Fitting an antibody to a Thermotogae NUDIX hydrolase

An isoleucine on an exposed strand sits at the heart of this site on a NUDIX hydrolase from Thermotogae, its backbone open to hydrogen bonding. Beside it lie two helices, one rich in glutamate and the other in arginine. All structures and binding outcomes here are computer predictions, and none has been measured.

Target: MEERVLVVDVDCLGELATRNGLLALPLDEIRERVRRFGRFVPRSDAEHDESMRQIIPYAVFKNGNEHLLMKRTKKQGEARLHDMYSIGVGGHINPEDGAYPWEAFENGFEREIREEVSVEIHSIEYLGILNDLQTAVSRVHMGIVYLAEVDFNGFNEVEKFTGEMVDLAMLYKYREKMETWSQIVLGYLLSR

Starting antibody Fv: VH: QVQLVQSGAEVKKPGASVKVSCKASGYNFLAFDLNWVRQAPGQGLEWIGWIDAGEGETKYNEKFKGRVTMTRDTSISTAYMELSRLRSDDTAVYYCATNNSDLYPFIKYWGQGTLVTVSS VL: DIQMTQSPSSLSASVGDRVTITCKASQNVESYLAWFQQKPGKAPKALIYSGSKLASGVPSRFSGSGSGTDFTLTISSLQPEDFATYYCQQYFDYPFTFGQGTKLEIK

HC and LC mark the antibody's heavy and light chains, each numbered sequentially, and residues without a prefix belong to the target. At the start, CDR-H3 pairs with the backbone of that isoleucine, I124, and reaches across to E106, F109 and E110. The light chain meets R35 and the stretch from Y100 to E110. Each trial mutates the reference, meaning the best design so far, and is compared with it.

Trial 1. HC F32W enlarges a ring that rests on I124 and E125, while LC S31A and LC S50D replace serines that graze E103 and E106, respectively. The variant is a far poorer predicted binder and is dropped. No reliable pose emerges. Tryptophan may crowd the strand, or the new aspartate may be repelled by E106.

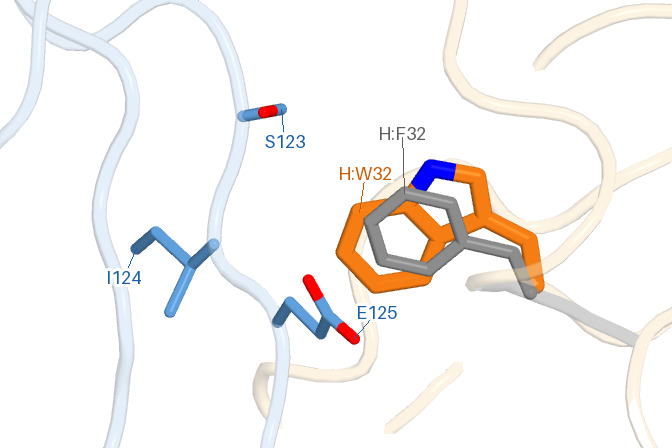
HC F32W on the reference pose near S123, I124 and E125, with the old side chain gray, the new one orange and target residues blue. Dashes in these pictures mark polar contacts in a single prediction; a bond that most other predictions lack is treated as absent in the text.

Trial 2. HC D102E lengthens a residue that hydrogen bonds to the backbone of I124 and Y126. It comes with LC S31P, at the edge of E103, and LC Y32S, which removes a ring lying against R35 and W102. The result is a poorer predicted binder, so the reference stays. The antibody docks differently, with HC E102 at K71 and T73 and LC P31 against K173, Y174 and K177. Lost packing or a stiffened CDR-L1 may have made the original pose less attractive.

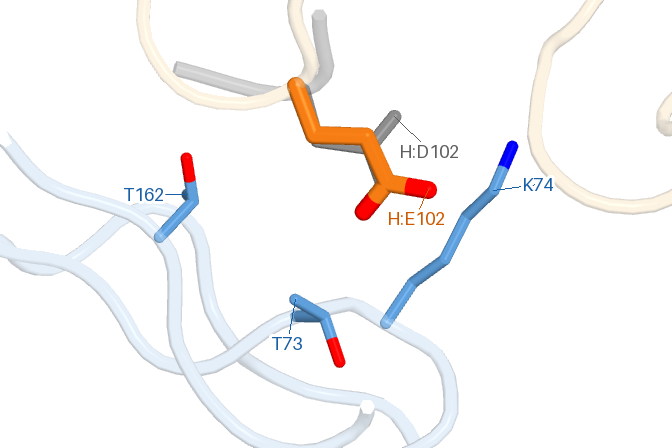
HC D102E with the old binder laid onto the new pose, near T73, K74 and T162.

Trial 3. HC S101N changes a CDR-H3 serine that only brushes I124. This gives a better predicted binder, which becomes the reference. The asparagine packs against I124, so its extra reach probably fills space that serine leaves open beside the strand.

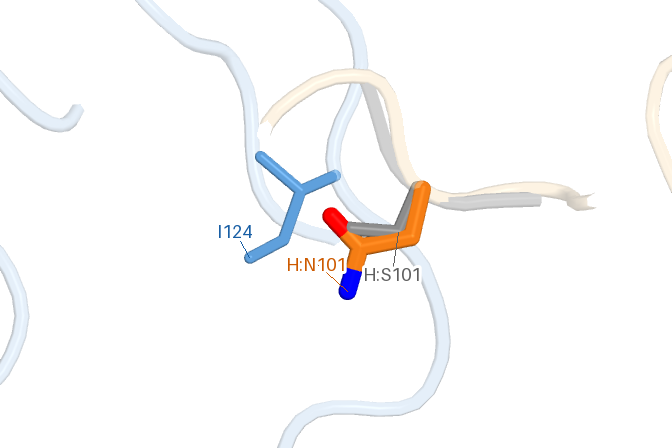
HC S101N beside I124.

Trial 4. HC Y104P replaces a tyrosine that lies on E106 and E110 and hydrogen bonds to the latter. LC S31P changes a serine now bonded to E103, while LC N28D and LC Y94F alter light contacts with Y100 and D28, respectively. The combination is a much poorer predicted binder and is discarded. It has no dependable pose. The prolines are plausible culprits, since each removes a hydroxyl suited to glutamate and constrains a loop.

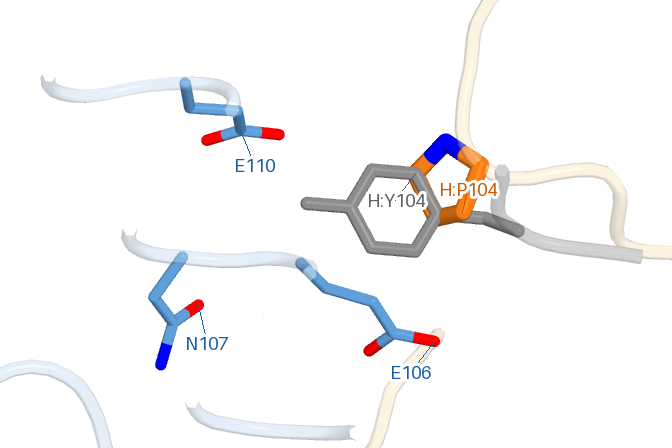
HC Y104P on the reference pose, near E106, N107 and E110.

Trial 5. HC N100M replaces an asparagine that bonds to the backbone of H122 and I124, and HC L103F enlarges a leucine nestled among E106, F109, I124 and Y146. HC F32Y adds a hydroxyl by I124 and E125, and LC Y94A trims a ring that skims D28. Again the variant is a far poorer predicted binder, and it is set aside. Without a credible pose the cause is uncertain, though a rigid phenyl ring may not fit the leucine's niche.

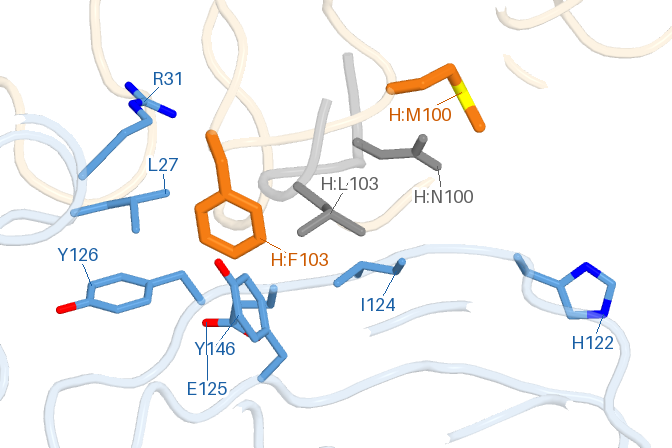
HC L103F and HC N100M on the reference pose, with L27, R31, H122, I124, E125, Y126 and Y146.

Trial 6. HC D102Q removes a charge from the residue that pairs with the strand and packs on E125 and Y126. HC P105F replaces a proline just touching R31, and LC Y32E swaps the ring on R35 and W102 for an acid. Together they make a better predicted binder, and all three are kept. HC Q102 preserves the backbone bonds, HC F105 packs against L27 and R31, and HC L103 shifts from I124 toward the target's F105. The added hydrophobic contact and the loss of an acid near E125 may outweigh LC E32 sitting close to E106, but no mutation is isolated.

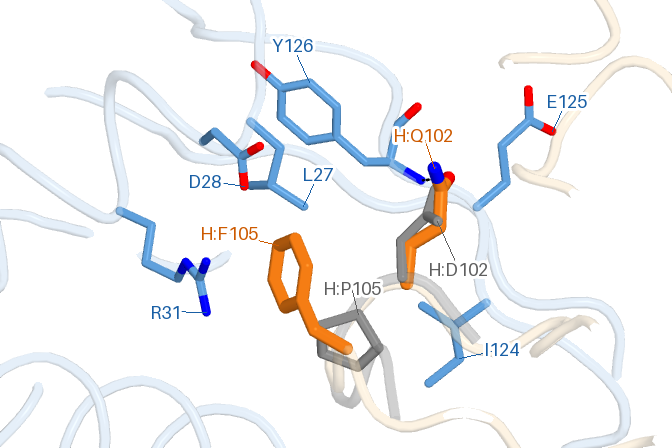
HC D102Q and HC P105F with L27, D28, R31, I124, E125 and Y126.

Trial 7. LC F92Y adds a hydroxyl to a ring that packs against R35, while the residue's backbone hydrogen bonds to the same arginine. Predicted binding is about the same, and the reference stands. Both contacts persist, which suggests that the hydroxyl adds little here.

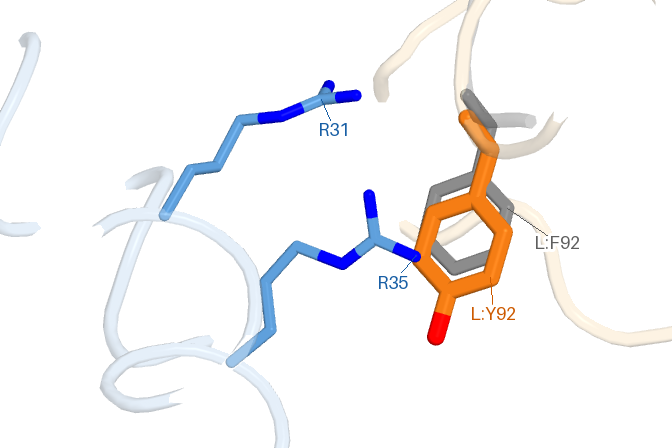
LC F92Y near R31 and R35.

Trial 8. LC F92W puts a larger ring at R35, LC S31A removes the hydroxyl bonded to E103, HC N101S restores serine beside I124, and HC W50F shrinks a residue that grazes D28. This is a much poorer predicted binder and goes no further. LC W92 and LC A31 still pack on their partners but lack the hydrogen bonds, and LC Y94 loses a bond to D28. HC S101 only brushes I124, undoing the gain of trial 3. These losses seem to outweigh a new salt bridge from LC E32 to R35.

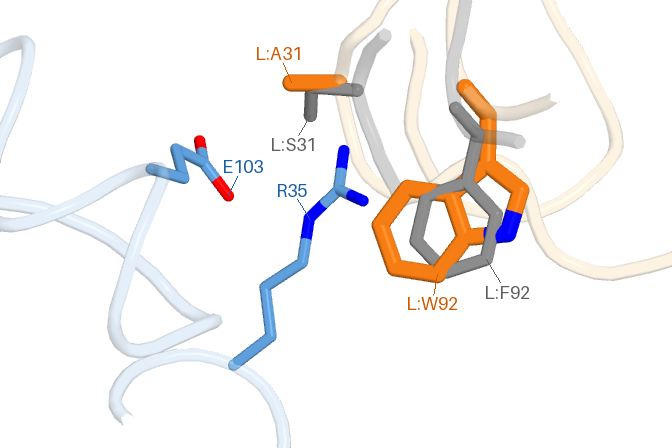
LC F92W and LC S31A with R35 and E103.

Trial 9. HC N100I puts a branched hydrophobic side chain in place of the asparagine that bonds to the H122 backbone, packs on S123 and pairs with I124. The variant is neither a better nor a poorer predicted binder to any clear degree, so it is not adopted. The H122 bond goes, while the S123 packing and the I124 backbone pairing remain. The side-chain bond appears dispensable, perhaps because isoleucine suits an extended strand.

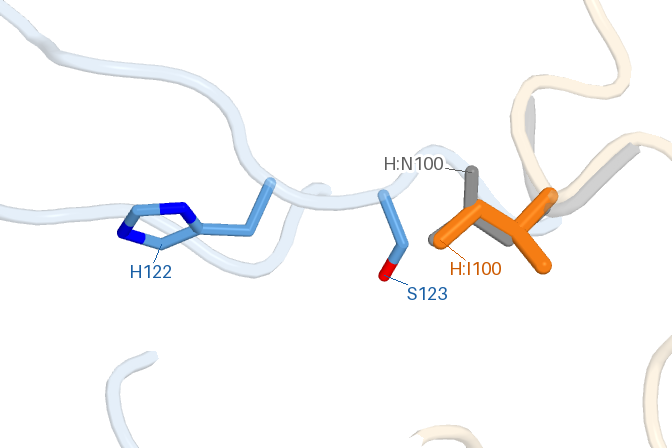
HC N100I beside H122 and S123.

Trial 10. HC A31D changes an alanine resting on E125, and HC G54R adds a long basic side chain where there is no steady contact. HC N100I, on the strand, and LC F92Y, at R35, return alongside them. The outcome is a better predicted binder, and all four enter the reference. HC D31 forms a salt bridge with R192, and HC R54 forms one with E125. Each also lies near a like charge, but the pair mirrors the target's neighboring acid and base. Since the other two mutations made little difference singly, this pair probably supplies the gain, though neither member is tested alone.

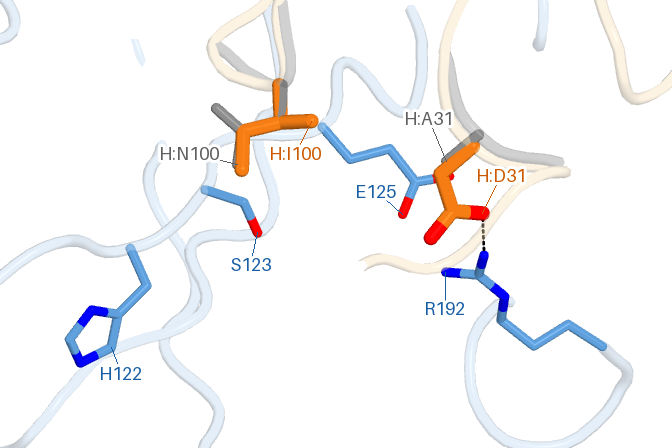
HC N100I and HC A31D with H122, S123, E125 and R192.

Trial 11. HC I107L swaps isomers at a CDR-H3 position with no steady target contact. Predicted binding hardly moves, and the isoleucine stays. The leucine makes no steady contact either. LC Y92 picks up hydrogen bonds to R31 and R35, but these bring no evident benefit.

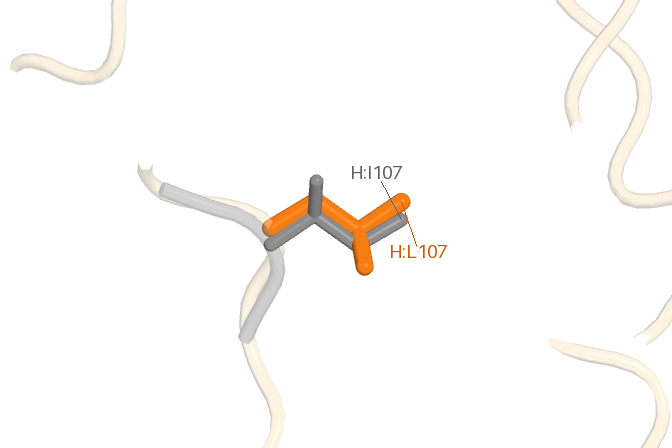
HC I107L, with no target residue close enough to draw.

Trial 12. HC D31E lengthens the acid bridging to R192, and LC E30D shortens the one packed on Y100. LC N28Y enlarges a residue at the fringe of Y100, and LC Y94F removes the hydroxyl from a tyrosine now bonded to D28. The variant is a far poorer predicted binder and is rejected. No trustworthy pose is found. The changes look mostly conservative, but salt bridges and hydrogen bonds depend on reach, so small mismatches may add up.

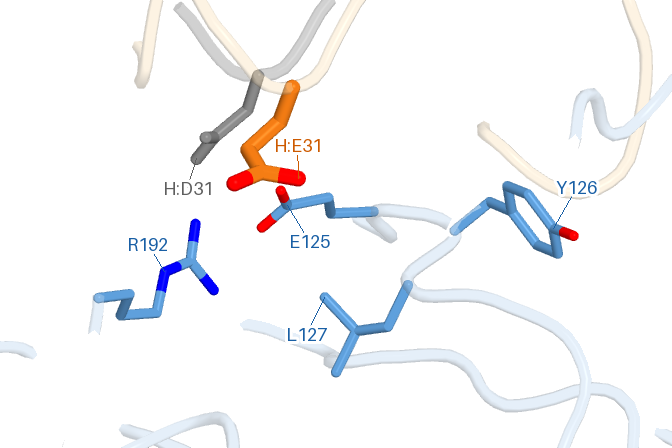
HC D31E on the reference pose, near E125, Y126, L127 and R192.

Trial 13. HC I100Y puts a ring where isoleucine meets S123 and I124, and HC L103M changes the leucine among F105, E106, F109 and Y146. LC S31Y replaces the serine bonded to E103, and LC Y92R sets an arginine against R35. This too is a much poorer predicted binder, leaving the reference in place. LC Y31 gains broad contact with Y100, W102, E103 and E106, and LC R92 bridges to the target's E32 despite the like charge of R35. However, HC Y100 leaves the strand, HC F32 loses I124, and HC D31 loses R192. Extra light-chain contact apparently cannot make up for a loosened grip on the strand.

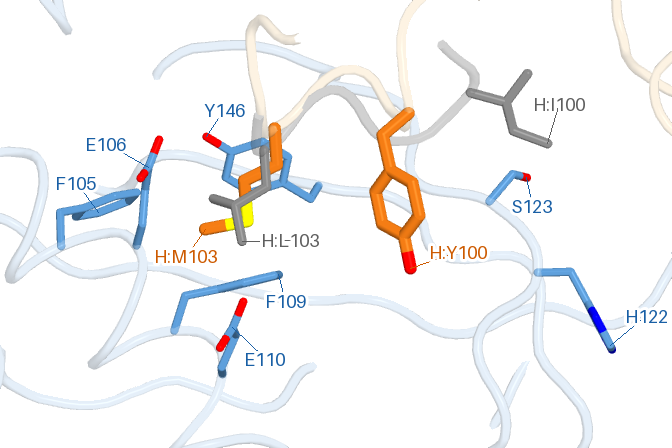
HC L103M and HC I100Y with the target's F105, E106, F109, E110, H122, S123 and Y146.

Trial 14. LC S31I replaces the serine at E103, and LC E32F replaces an acid that now bridges to R31. LC K53Y removes a lysine bonded to N107 and paired with E110, while LC Y49S trims a framework residue that grazes E110. The set yields a far poorer predicted binder and is not kept. No convincing pose remains, probably because several polar partners of a highly charged surface vanish at once.

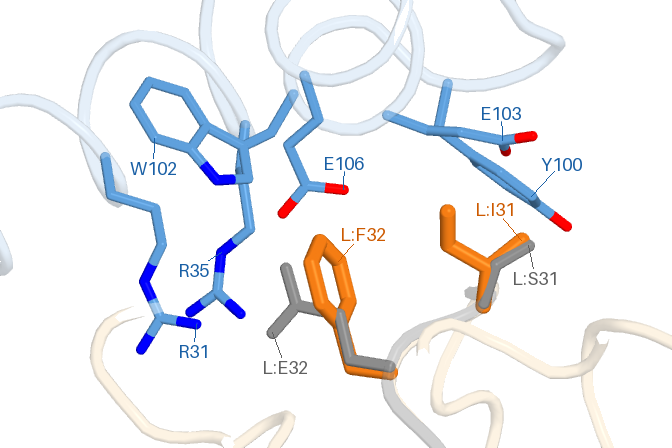
LC E32F and LC S31I on the reference pose, with R31, R35, Y100, W102, E103 and E106.

Trial 15. HC L103V shortens the leucine by F109 and Y146, HC Y104G strips the side chain from E106 and E110, and HC F105W enlarges the ring on L27, D28 and R31. HC D31E again lengthens the partner of R192. The design is a much poorer predicted binder and is dropped. It finds no reliable pose. Reshaping three consecutive contact residues likely spoils the fit of CDR-H3, although their shares cannot be separated.

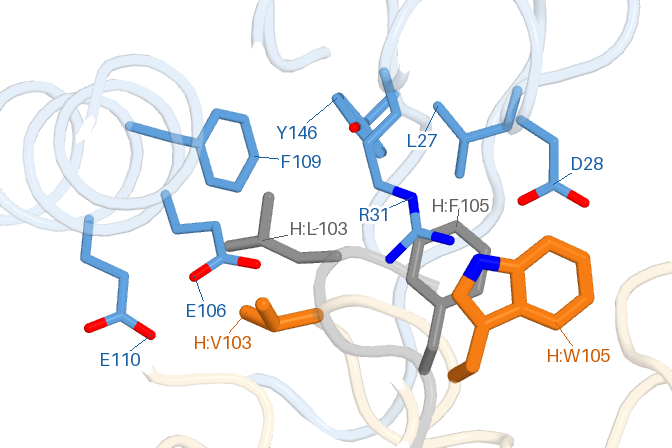
HC F105W and HC L103V on the reference pose, with L27, D28, R31, E106, F109, E110 and Y146.

Trial 16. HC L34M changes a CDR-H1 residue that has no steady contact with the target. Predicted binding is essentially unchanged, and the reference is retained. Methionine also stays out of the interface, which probably explains the lack of effect.

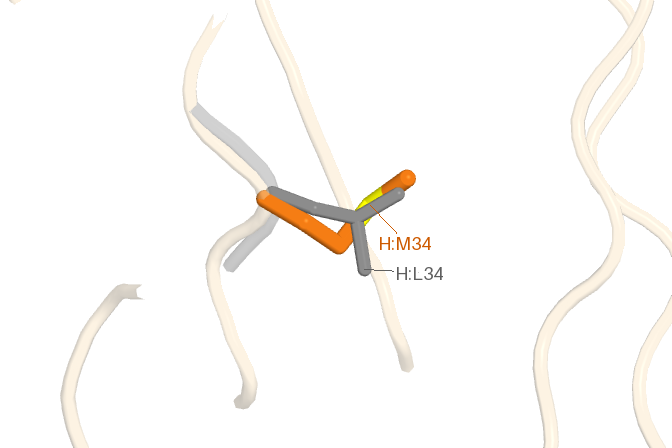
HC L34M, with no target residue near enough to show.

The best design is the one from trial 10, a far better predicted binder than the start, with a confidently modelled interface. It carries HC A31D, G54R, N100I, S101N, D102Q and P105F, plus LC Y32E and F92Y.

Final antibody Fv: VH: QVQLVQSGAEVKKPGASVKVSCKASGYNFLDFDLNWVRQAPGQGLEWIGWIDAREGETKYNEKFKGRVTMTRDTSISTAYMELSRLRSDDTAVYYCATNINQLYFFIKYWGQGTLVTVSS VL: DIQMTQSPSSLSASVGDRVTITCKASQNVESELAWFQQKPGKAPKALIYSGSKLASGVPSRFSGSGSGTDFTLTISSLQPEDFATYYCQQYYDYPFTFGQGTKLEIK

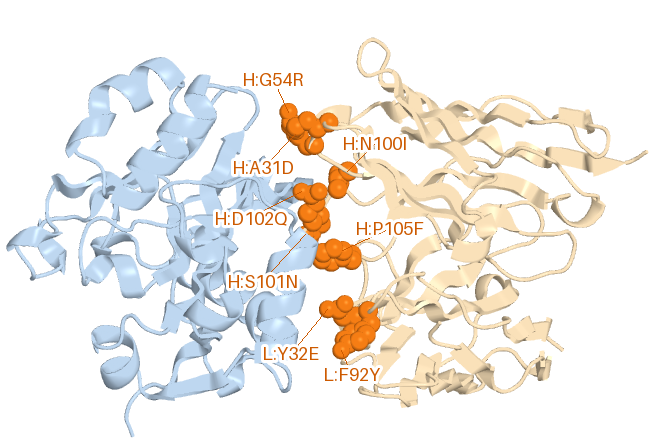
The whole final complex, with the target pale blue, the binder pale orange and side chains that differ from the start as orange spheres.

The predictions favor a binder that pairs its backbone with I124 through HC 100 and HC 102. Asparagine or isoleucine serves at HC 100, asparagine beats serine at HC 101, and the best design has glutamine at HC 102 and phenylalanine at HC 32. Along the helices, it uses leucine at HC 103 against F109 and Y146, tyrosine at HC 104 against E106 and E110, and phenylalanine at HC 105 against L27 and R31.

Around this core, the predictions favor matched polar partners: HC D31 for R192, HC R54 for E125, LC K53 for E110, LC E32 for R31, and hydroxyls at LC 31 and LC 94 for E103 and D28. Either phenylalanine or tyrosine suits LC 92 against R35. They disfavor combinations that add bulk at HC 32 or HC 100, reshape HC 103 and HC 104, put proline at LC 31, or strip the light chain's polar contacts. Those warnings come from grouped mutations, so they apply less surely to any single change.